# Side-chain replacements in a minibinder against a Rhizobium VapC toxin

The target was a VapC family toxin from a Rhizobium type II toxin-antitoxin system.

Target sequence: MHGVRRIYLDTNVFIAAFERKDVLGRQLGELFTIRPNAEPRVFVTSELTLSELLVIPYRNSDEQLADAYEDLIATNEWLQVTAVTRFVLTRAAWLRSFKLSVKLPDAIHISAALEANCTHILTADLGLADLNLPPDRFLTILRPDEQTLTDLLESLAR

Starting binder sequence: MKSSNRSLLAKFIAVILEELYALAKNGSPDDYREAREAFLEAFDAYADDEDIEEEIRRIKEILRRFRR

Modelled complex:
């Protein structure tokens, strides 16, 4: 695994951290804490992630969980949360124009990752592999599974 | 408990990761190592359907030593 410097976390990474009852949850904890002194900070997401996370607690009237998600998805020492700007949205539409099966939220996540200069995106949706990226941009798509996180942690530990 | 443990874990991640990063930058390496291990133990306890309040309390104790 090559050149890991900035990792965009999609919504499913946060859901996996809260819903998994196996080794994956600890692996995510290890990932979040393995390079605390990196500059710029390693982890990025966008305001779209907050919107997606809030659906379930709002549906269930779970104010405690909704408040926790609002605290979690905020720019701080470990996580950068980027705006979903007009340019992010228009680039997302452009990306979808080449592959209409890409859902709009996924295209927005990819566009936000590109705008934040991420090298990698951690996402459950592998259908993004064929996406037409801008010619001078590279974004490696990683699945949040045990083997991938093991390889990622080993790469970052060196 | 499903929802209460999830809310507790989400709040734990939100608050403690910021403090861990500040500790890594401005505190002792030994304190960071100890706090990070307690943080990871919370994920282990959560995976076993155990309460994580003890792990949270442990980390807050370490962080108090870091504060001036």
């Amino acid at each position: 695994m090559h050149g890991v410097r900035r990792i965009y976390l999609d919504t499913n990474v946060f859901i996996a951290a809260f819903e998994r009852k196996d080794v994956l949850g600890r692996q995510l904890g290890e990932l979040f804490t393995i390079r605390p002194n990196a500059e710029p900070r390693v982890f990025v997401t966008s305001e779209l992630t907050l919107s997606e996370l809030l659906v379930i607690p709002y549906r269930n009237s779970d104010e405690q969980l909704a408040d926790a998600y609002e605290d979690l998805i905020a720019t701080n020492e470990w996580l950068q949360v980027t705006a979903v700007t007009r340019f992010v949205l228009t680039r997302a539409a452009w990306l979808r124009s080449f592959k209409l099966s890409v859902k709009l939220p996924d295209a927005i996540h990819i566009s936000a990752a590109l705008e934040a200069n991420c090298t990698h995106i951690l996402t459950a949706d592998l259908g993004l592999a064929d996406l037409n990226l801008p010619p001078d941009r590279f974004l490696t798509i990683l699945r949040p599974d045990e083997q991938t996180l093991t390889d990622l942690l080993e790469s970052l530990a060196r | 408990m499903k929802s209460s443990n999830r809310s507790l874990l989400a709040k734990f991640i939100a608050v403690i990761l910021e403090e861990l990063y500040a500790l890594a930058k401005n505190g002792s390496p030994d304190d960071y190592r100890e706090a990070r291990e307690a943080f990871l133990e919370a994920f282990d306890a959560y995976a076993d359907d155990e309460d994580i309040e003890e792990e949270i309390r442990r980390i807050k104790e370490i962080l108090r030593r870091f504060r001036r």

All structures and binding outcomes described here were computed, not measured.

## 1. R6K+A47I

Binder R6, in helix 1, lay against target F18 and L65, while A47, in helix 2, touched target K21. Predicted binding held steady versus the parent sequence, which was retained. K6 traded its packing partners for a salt bridge with target E19, and I47 also reached target D22. Lost packing at binder A10 and I13 may have offset these gains.

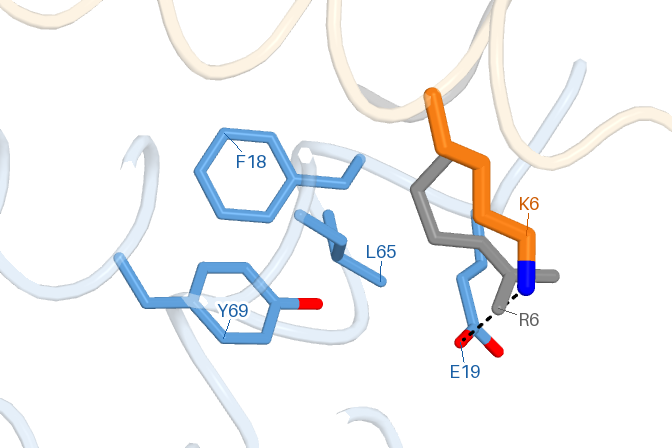
R6K near target F18, E19, L65 and Y69, with the old side chain gray, the new one orange and target residues blue. Here and below, any dashes link polar atoms that lie close in one sampled model; a bond that most other predictions lack is treated as absent in the text.

## 2. A10I+F39Q

Binder A10, in helix 1, faced target F18 and Y69, and F39, in helix 2, covered target G29 and T33. Binding-wise, the candidate was predicted to be severely impaired and was discarded. I10 added target A68 and L72, while Q39 left G29 and hydrogen-bonded to the target F32 backbone. Crowding at position 10 or loss of the aromatic ring could have been responsible.

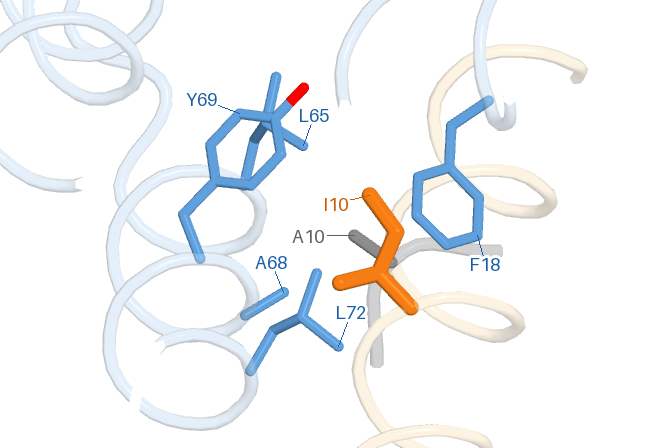
A10I near target F18, L65, A68, Y69 and L72.

## 3. L17F+F43P

Binder L17, in helix 1, met target F32 and W78, and F43, in helix 2, rested on target G25, R26 and G29. The modelling pointed to a large loss in affinity, and the pair was dropped. No reliable complex emerged. Proline may have disrupted helix 2, or phenylalanine may have overfilled the leucine's site.

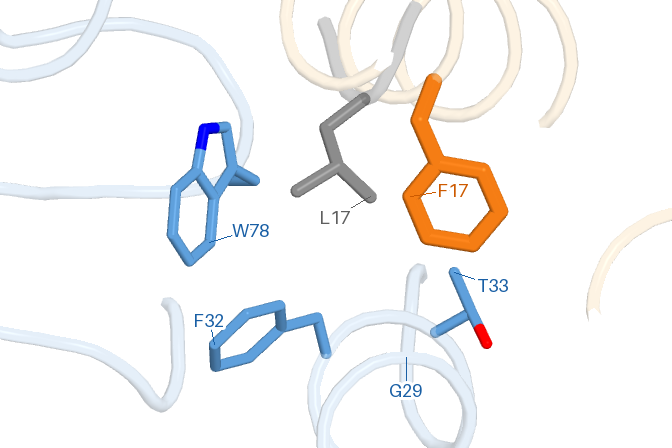
L17F laid onto the parent's pose, near target G29, F32, T33 and W78.

## 4. R6K+A47M

These replacements again involved binder R6, against target F18 and L65, and A47, against target K21. Predicted binding deteriorated, so the parent sequence stood. K6 kept both partners and paired with target E19, while M47 reached target K21 and D22. Binder R36 lost its hydrogen bond to the target T33 backbone. Comparison with candidate 1 suggested that flexible methionine suited position 47 less than isoleucine.

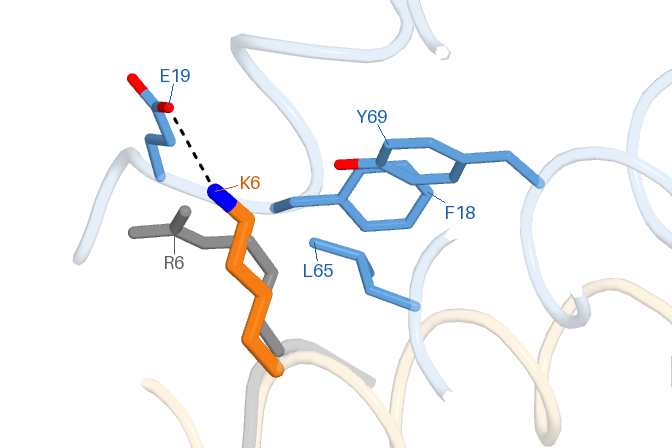
R6K near target F18, E19, L65 and Y69.

## 5. S3K

Binder S3, in the N-terminal loop, hydrogen-bonded to target D62. In computed binding, the S3K variant was improved, and it became the parent sequence. K3 had no persistent partner, binder R6 gained packing with target E19, and binder S7 lost some contacts. These shifts did not explain the gain, though long-range attraction to acidic target residues may have helped.

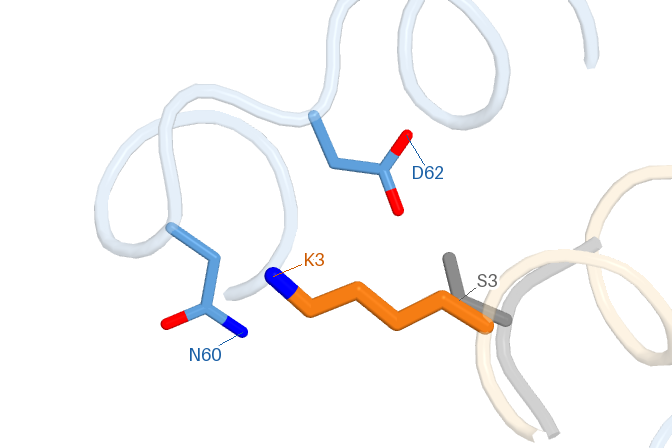
S3K near target N60 and D62.

## 6. A10L

The methyl group of binder A10 sat against target F18 and Y69. A loss in affinity was predicted, and alanine was kept. L10 additionally touched target L65 and A68, but binder R6 lost packing with target E19 and L65. Consistent with candidate 2, a larger side chain here may have displaced helix 1.

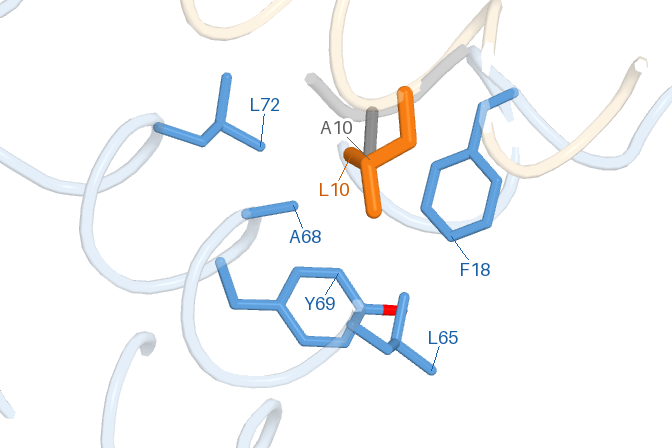
A10L near target F18, L65, A68, Y69 and L72.

## 7. A14R+Y21N

In helix 1, binder A14 touched target D71 and L72, while Y21 hydrogen-bonded to the target F32 backbone and nestled against target P36, E77 and W78. Modelled binding deteriorated sharply, and neither replacement was kept. The candidate had no dependable bound pose. Asparagine probably lacked tyrosine's reach and surface, and arginine may not have fitted the alanine's space.

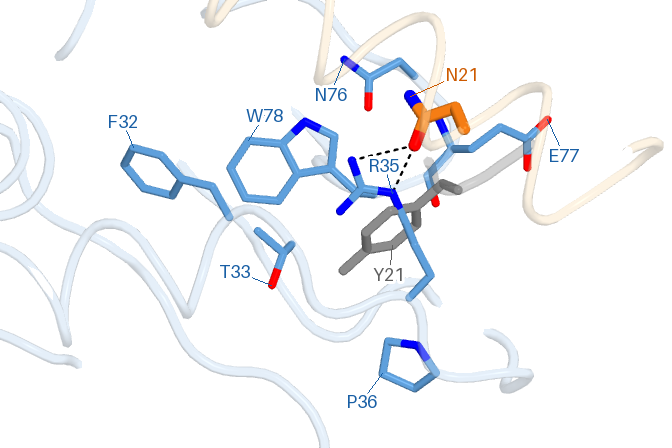
Y21N near target F32, T33, R35, P36, N76, E77 and W78.

## 8. E18N

Binder E18, in helix 1, lay alongside target N76 and E77. Predicted binding was essentially unchanged, and the parent sequence remained. N18 preserved those contacts and added a hydrogen bond to the E77 backbone. Such an exposed bond may have offered little advantage over bonding to water.

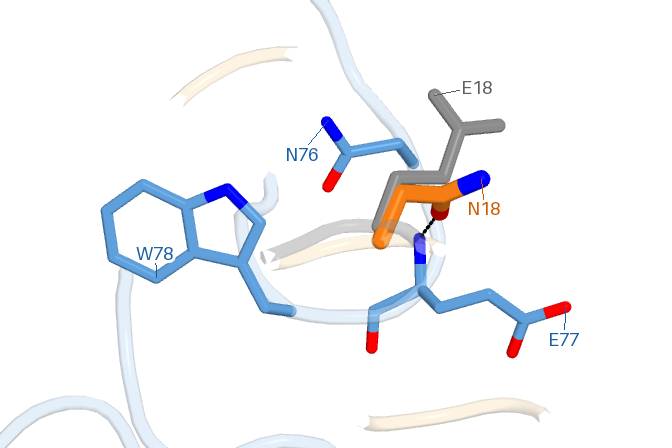
E18N near target N76, E77 and W78.

## 9. L40E

Binder L40, in helix 2, spanned target R26, G29 and E30. The calculation indicated a large loss in affinity, so leucine stayed. No trustworthy pose was obtained. Although R26 offered an opposite charge, glutamate probably sacrificed nonpolar packing and was repelled by E30.

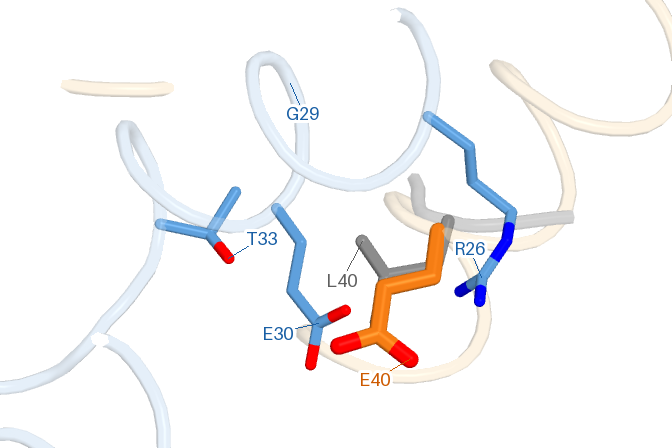
L40E near target R26, G29, E30 and T33.

## 10. K25M

Binder K25, in helix 1, formed salt bridges with target E39 and E77. Predicted binding fell steeply versus the parent sequence, and the replacement was rejected. The complex could not be modelled with confidence. Methionine resembles lysine in shape but is neutral, suggesting that the positive charge mattered.

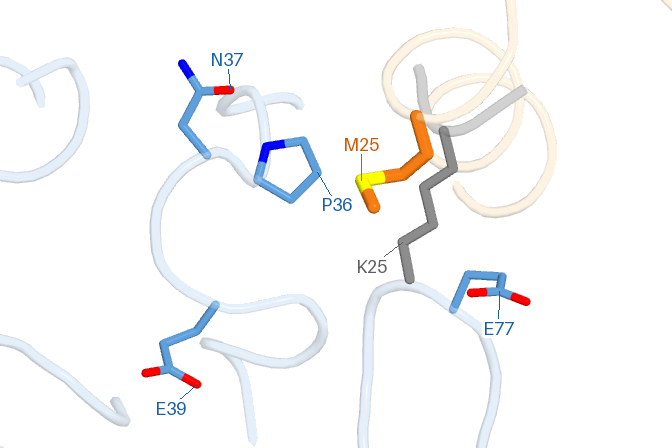
K25M near target P36, N37, E39 and E77.

## 11. A22K+Y46F

Binder A22, in helix 1, had no lasting target contact. Y46, in helix 2, leaned on target F18 and K21 and hydrogen-bonded to the F18 backbone. Binding-wise, the candidate was predicted to be improved, and it became the parent sequence, retaining S3K.

K22 settled against target E77. F46 gave up the hydrogen bond but kept its packing and added target E19. Positive charge near E77 or a better-seated ring may have helped, but neither replacement was tested alone.

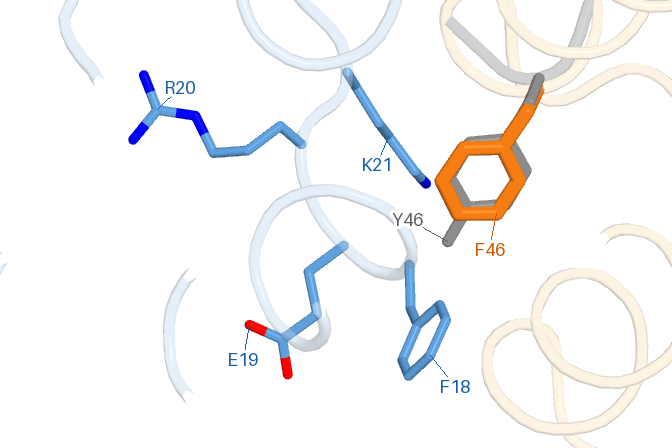
Y46F near target F18, E19, R20 and K21.

## 12. L20R

Binder L20, in helix 1, only grazed target T33. The computed result was a large drop in affinity, and leucine was retained. The variant yielded no credible pose. The slight original contact did not explain this, but arginine may have disturbed the binder's own core or been repelled by target R35.

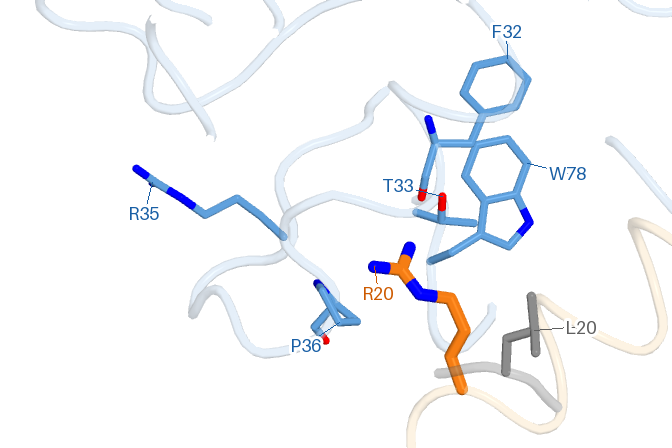
L20R laid onto the parent's pose, near target F32, T33, R35, P36 and W78.

## 13. F39L+D49S

Binder F39 covered target G29 and T33, and D49, in the loop after helix 2, paired with target K21. Predicted binding deteriorated greatly, leaving the parent sequence in place. L39 touched only T33, and S49 had no stable partner. As in candidate 2, G29 lost its aromatic cover, although the missing salt bridge could also have contributed.

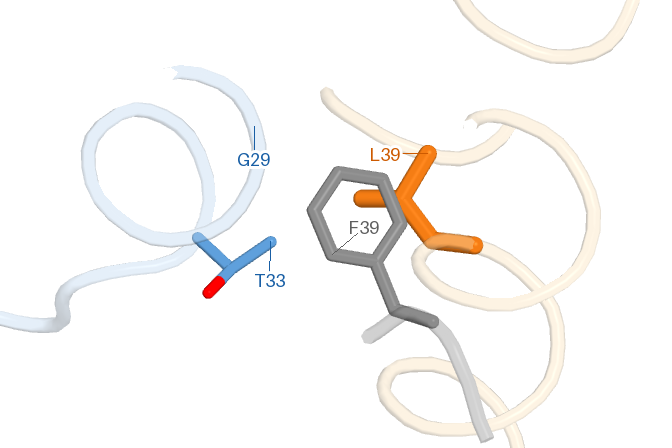
F39L near target G29 and T33.

## 14. F43H+A47R

Binder F43 rested on target G25, R26 and G29, and A47 touched target K21. Modelled binding was impaired, and the candidate was set aside. H43 exchanged its packing for a hydrogen bond to the target A17 backbone. R47 met target F18 and G25 and bonded to the target R20 backbone. Binder F39 and L40 also lost packing, suggesting that the new polar bonds did not compensate for a shifted helix 2.

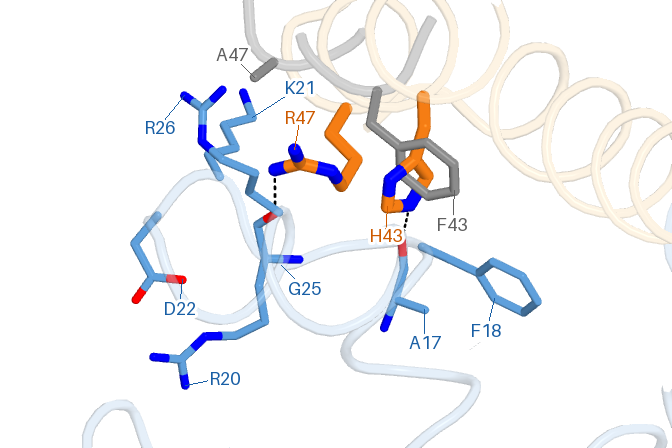
A47R and F43H, with the old binder laid onto the new pose, near target A17, F18, R20, K21, D22, G25 and R26.

## 15. A24Y

Binder A24, in helix 1, abutted target P36. Affinity was predicted to fall, so alanine remained. Y24 kept P36 and reached target N37, but binder S7 left target L65, and binder R36 lost its bond to the target T33 backbone. The bulky ring may have nudged the binder out of position.

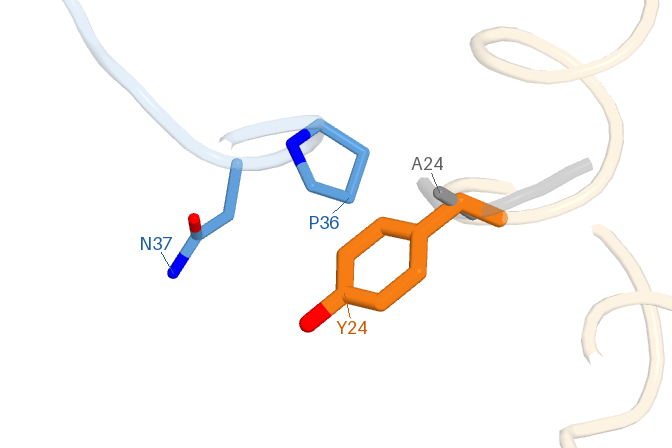
A24Y near target P36 and N37.

## 16. Y21D+A24M

Binder Y21 engaged the target F32 backbone, P36, E77 and W78, while A24 also touched P36. Computed binding deteriorated markedly, and both replacements were discarded. D21 formed a salt bridge with target R35 and kept only E77, while M24 moved onto R35. As in candidate 7, losing the tyrosine was a plausible cause, but added bulk at position 24 may have shared the blame.

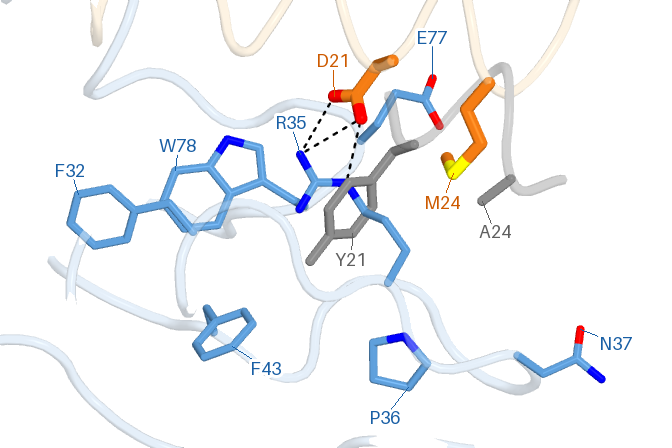
Y21D and A24M near target F32, R35, P36, N37, F43, E77 and W78.

## 17. F46Q+A47E

Binder F46 lay against target F18, E19 and K21, and A47 also touched K21. Binding was predicted to be heavily impaired, and the parent sequence was kept. Q46 made no steady contact, E47 merely brushed K21, and binder D49 lost its salt bridge to that lysine. The polar pair probably failed to replace the ring's packing.

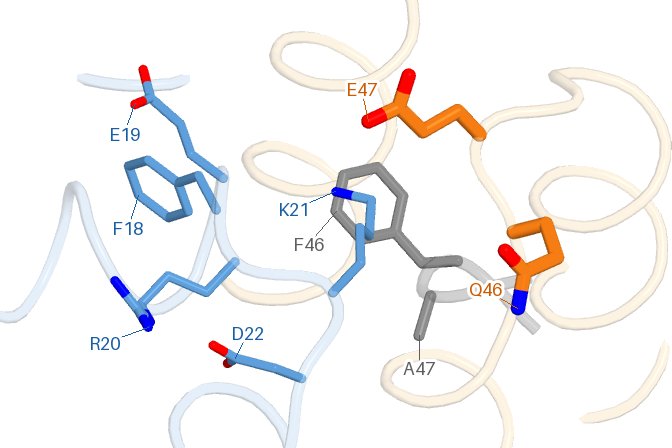
F46Q and A47E near target F18, E19, R20, K21 and D22.

## Final design and target preferences

The best design was candidate 11, carrying S3K+A22K+Y46F. It had a confidently modelled interface and better predicted binding than the starting binder.

Final binder sequence: MKKSNRSLLAKFIAVILEELYKLAKNGSPDDYREAREAFLEAFDAFADDEDIEEEIRRIKEILRRFRR

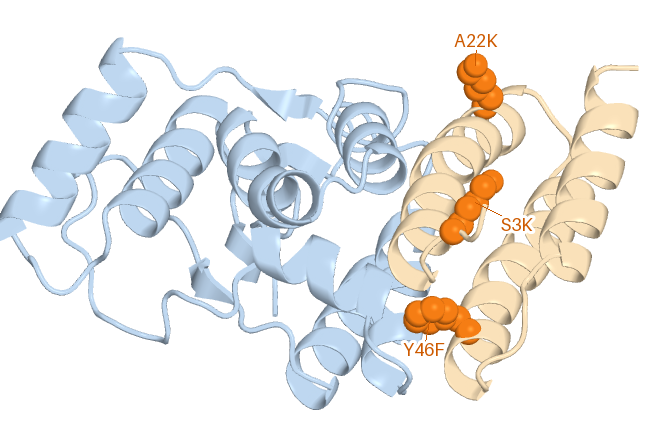
The final complex, with the target pale blue, the binder pale orange and side chains differing from the start as orange spheres.

The predictions favored nonpolar packing from both binder helices. In helix 1, L17 met target F32 and W78, and Y21 combined packing around target P36 with a backbone hydrogen bond. In helix 2, F39, L40 and F43 covered the target helix around G25 and G29, where glycine leaves room for large side chains, and F46 lay against target F18. Of these positions, only 40 was tested alone, so evidence for the others was less direct.

The models also favored small residues at binder positions 10 and 24, leucine at 20, and a positive charge at 25, facing target E39 and E77. Lysine suited position 3 and, together with F46, position 22, while position 18 accepted glutamate or asparagine.

The predictions argued against enlarging those alanines, putting charge at 20 or 40, neutralizing K25, or trading aromatic packing for polar contacts. Additional contacts did not in themselves improve predicted binding.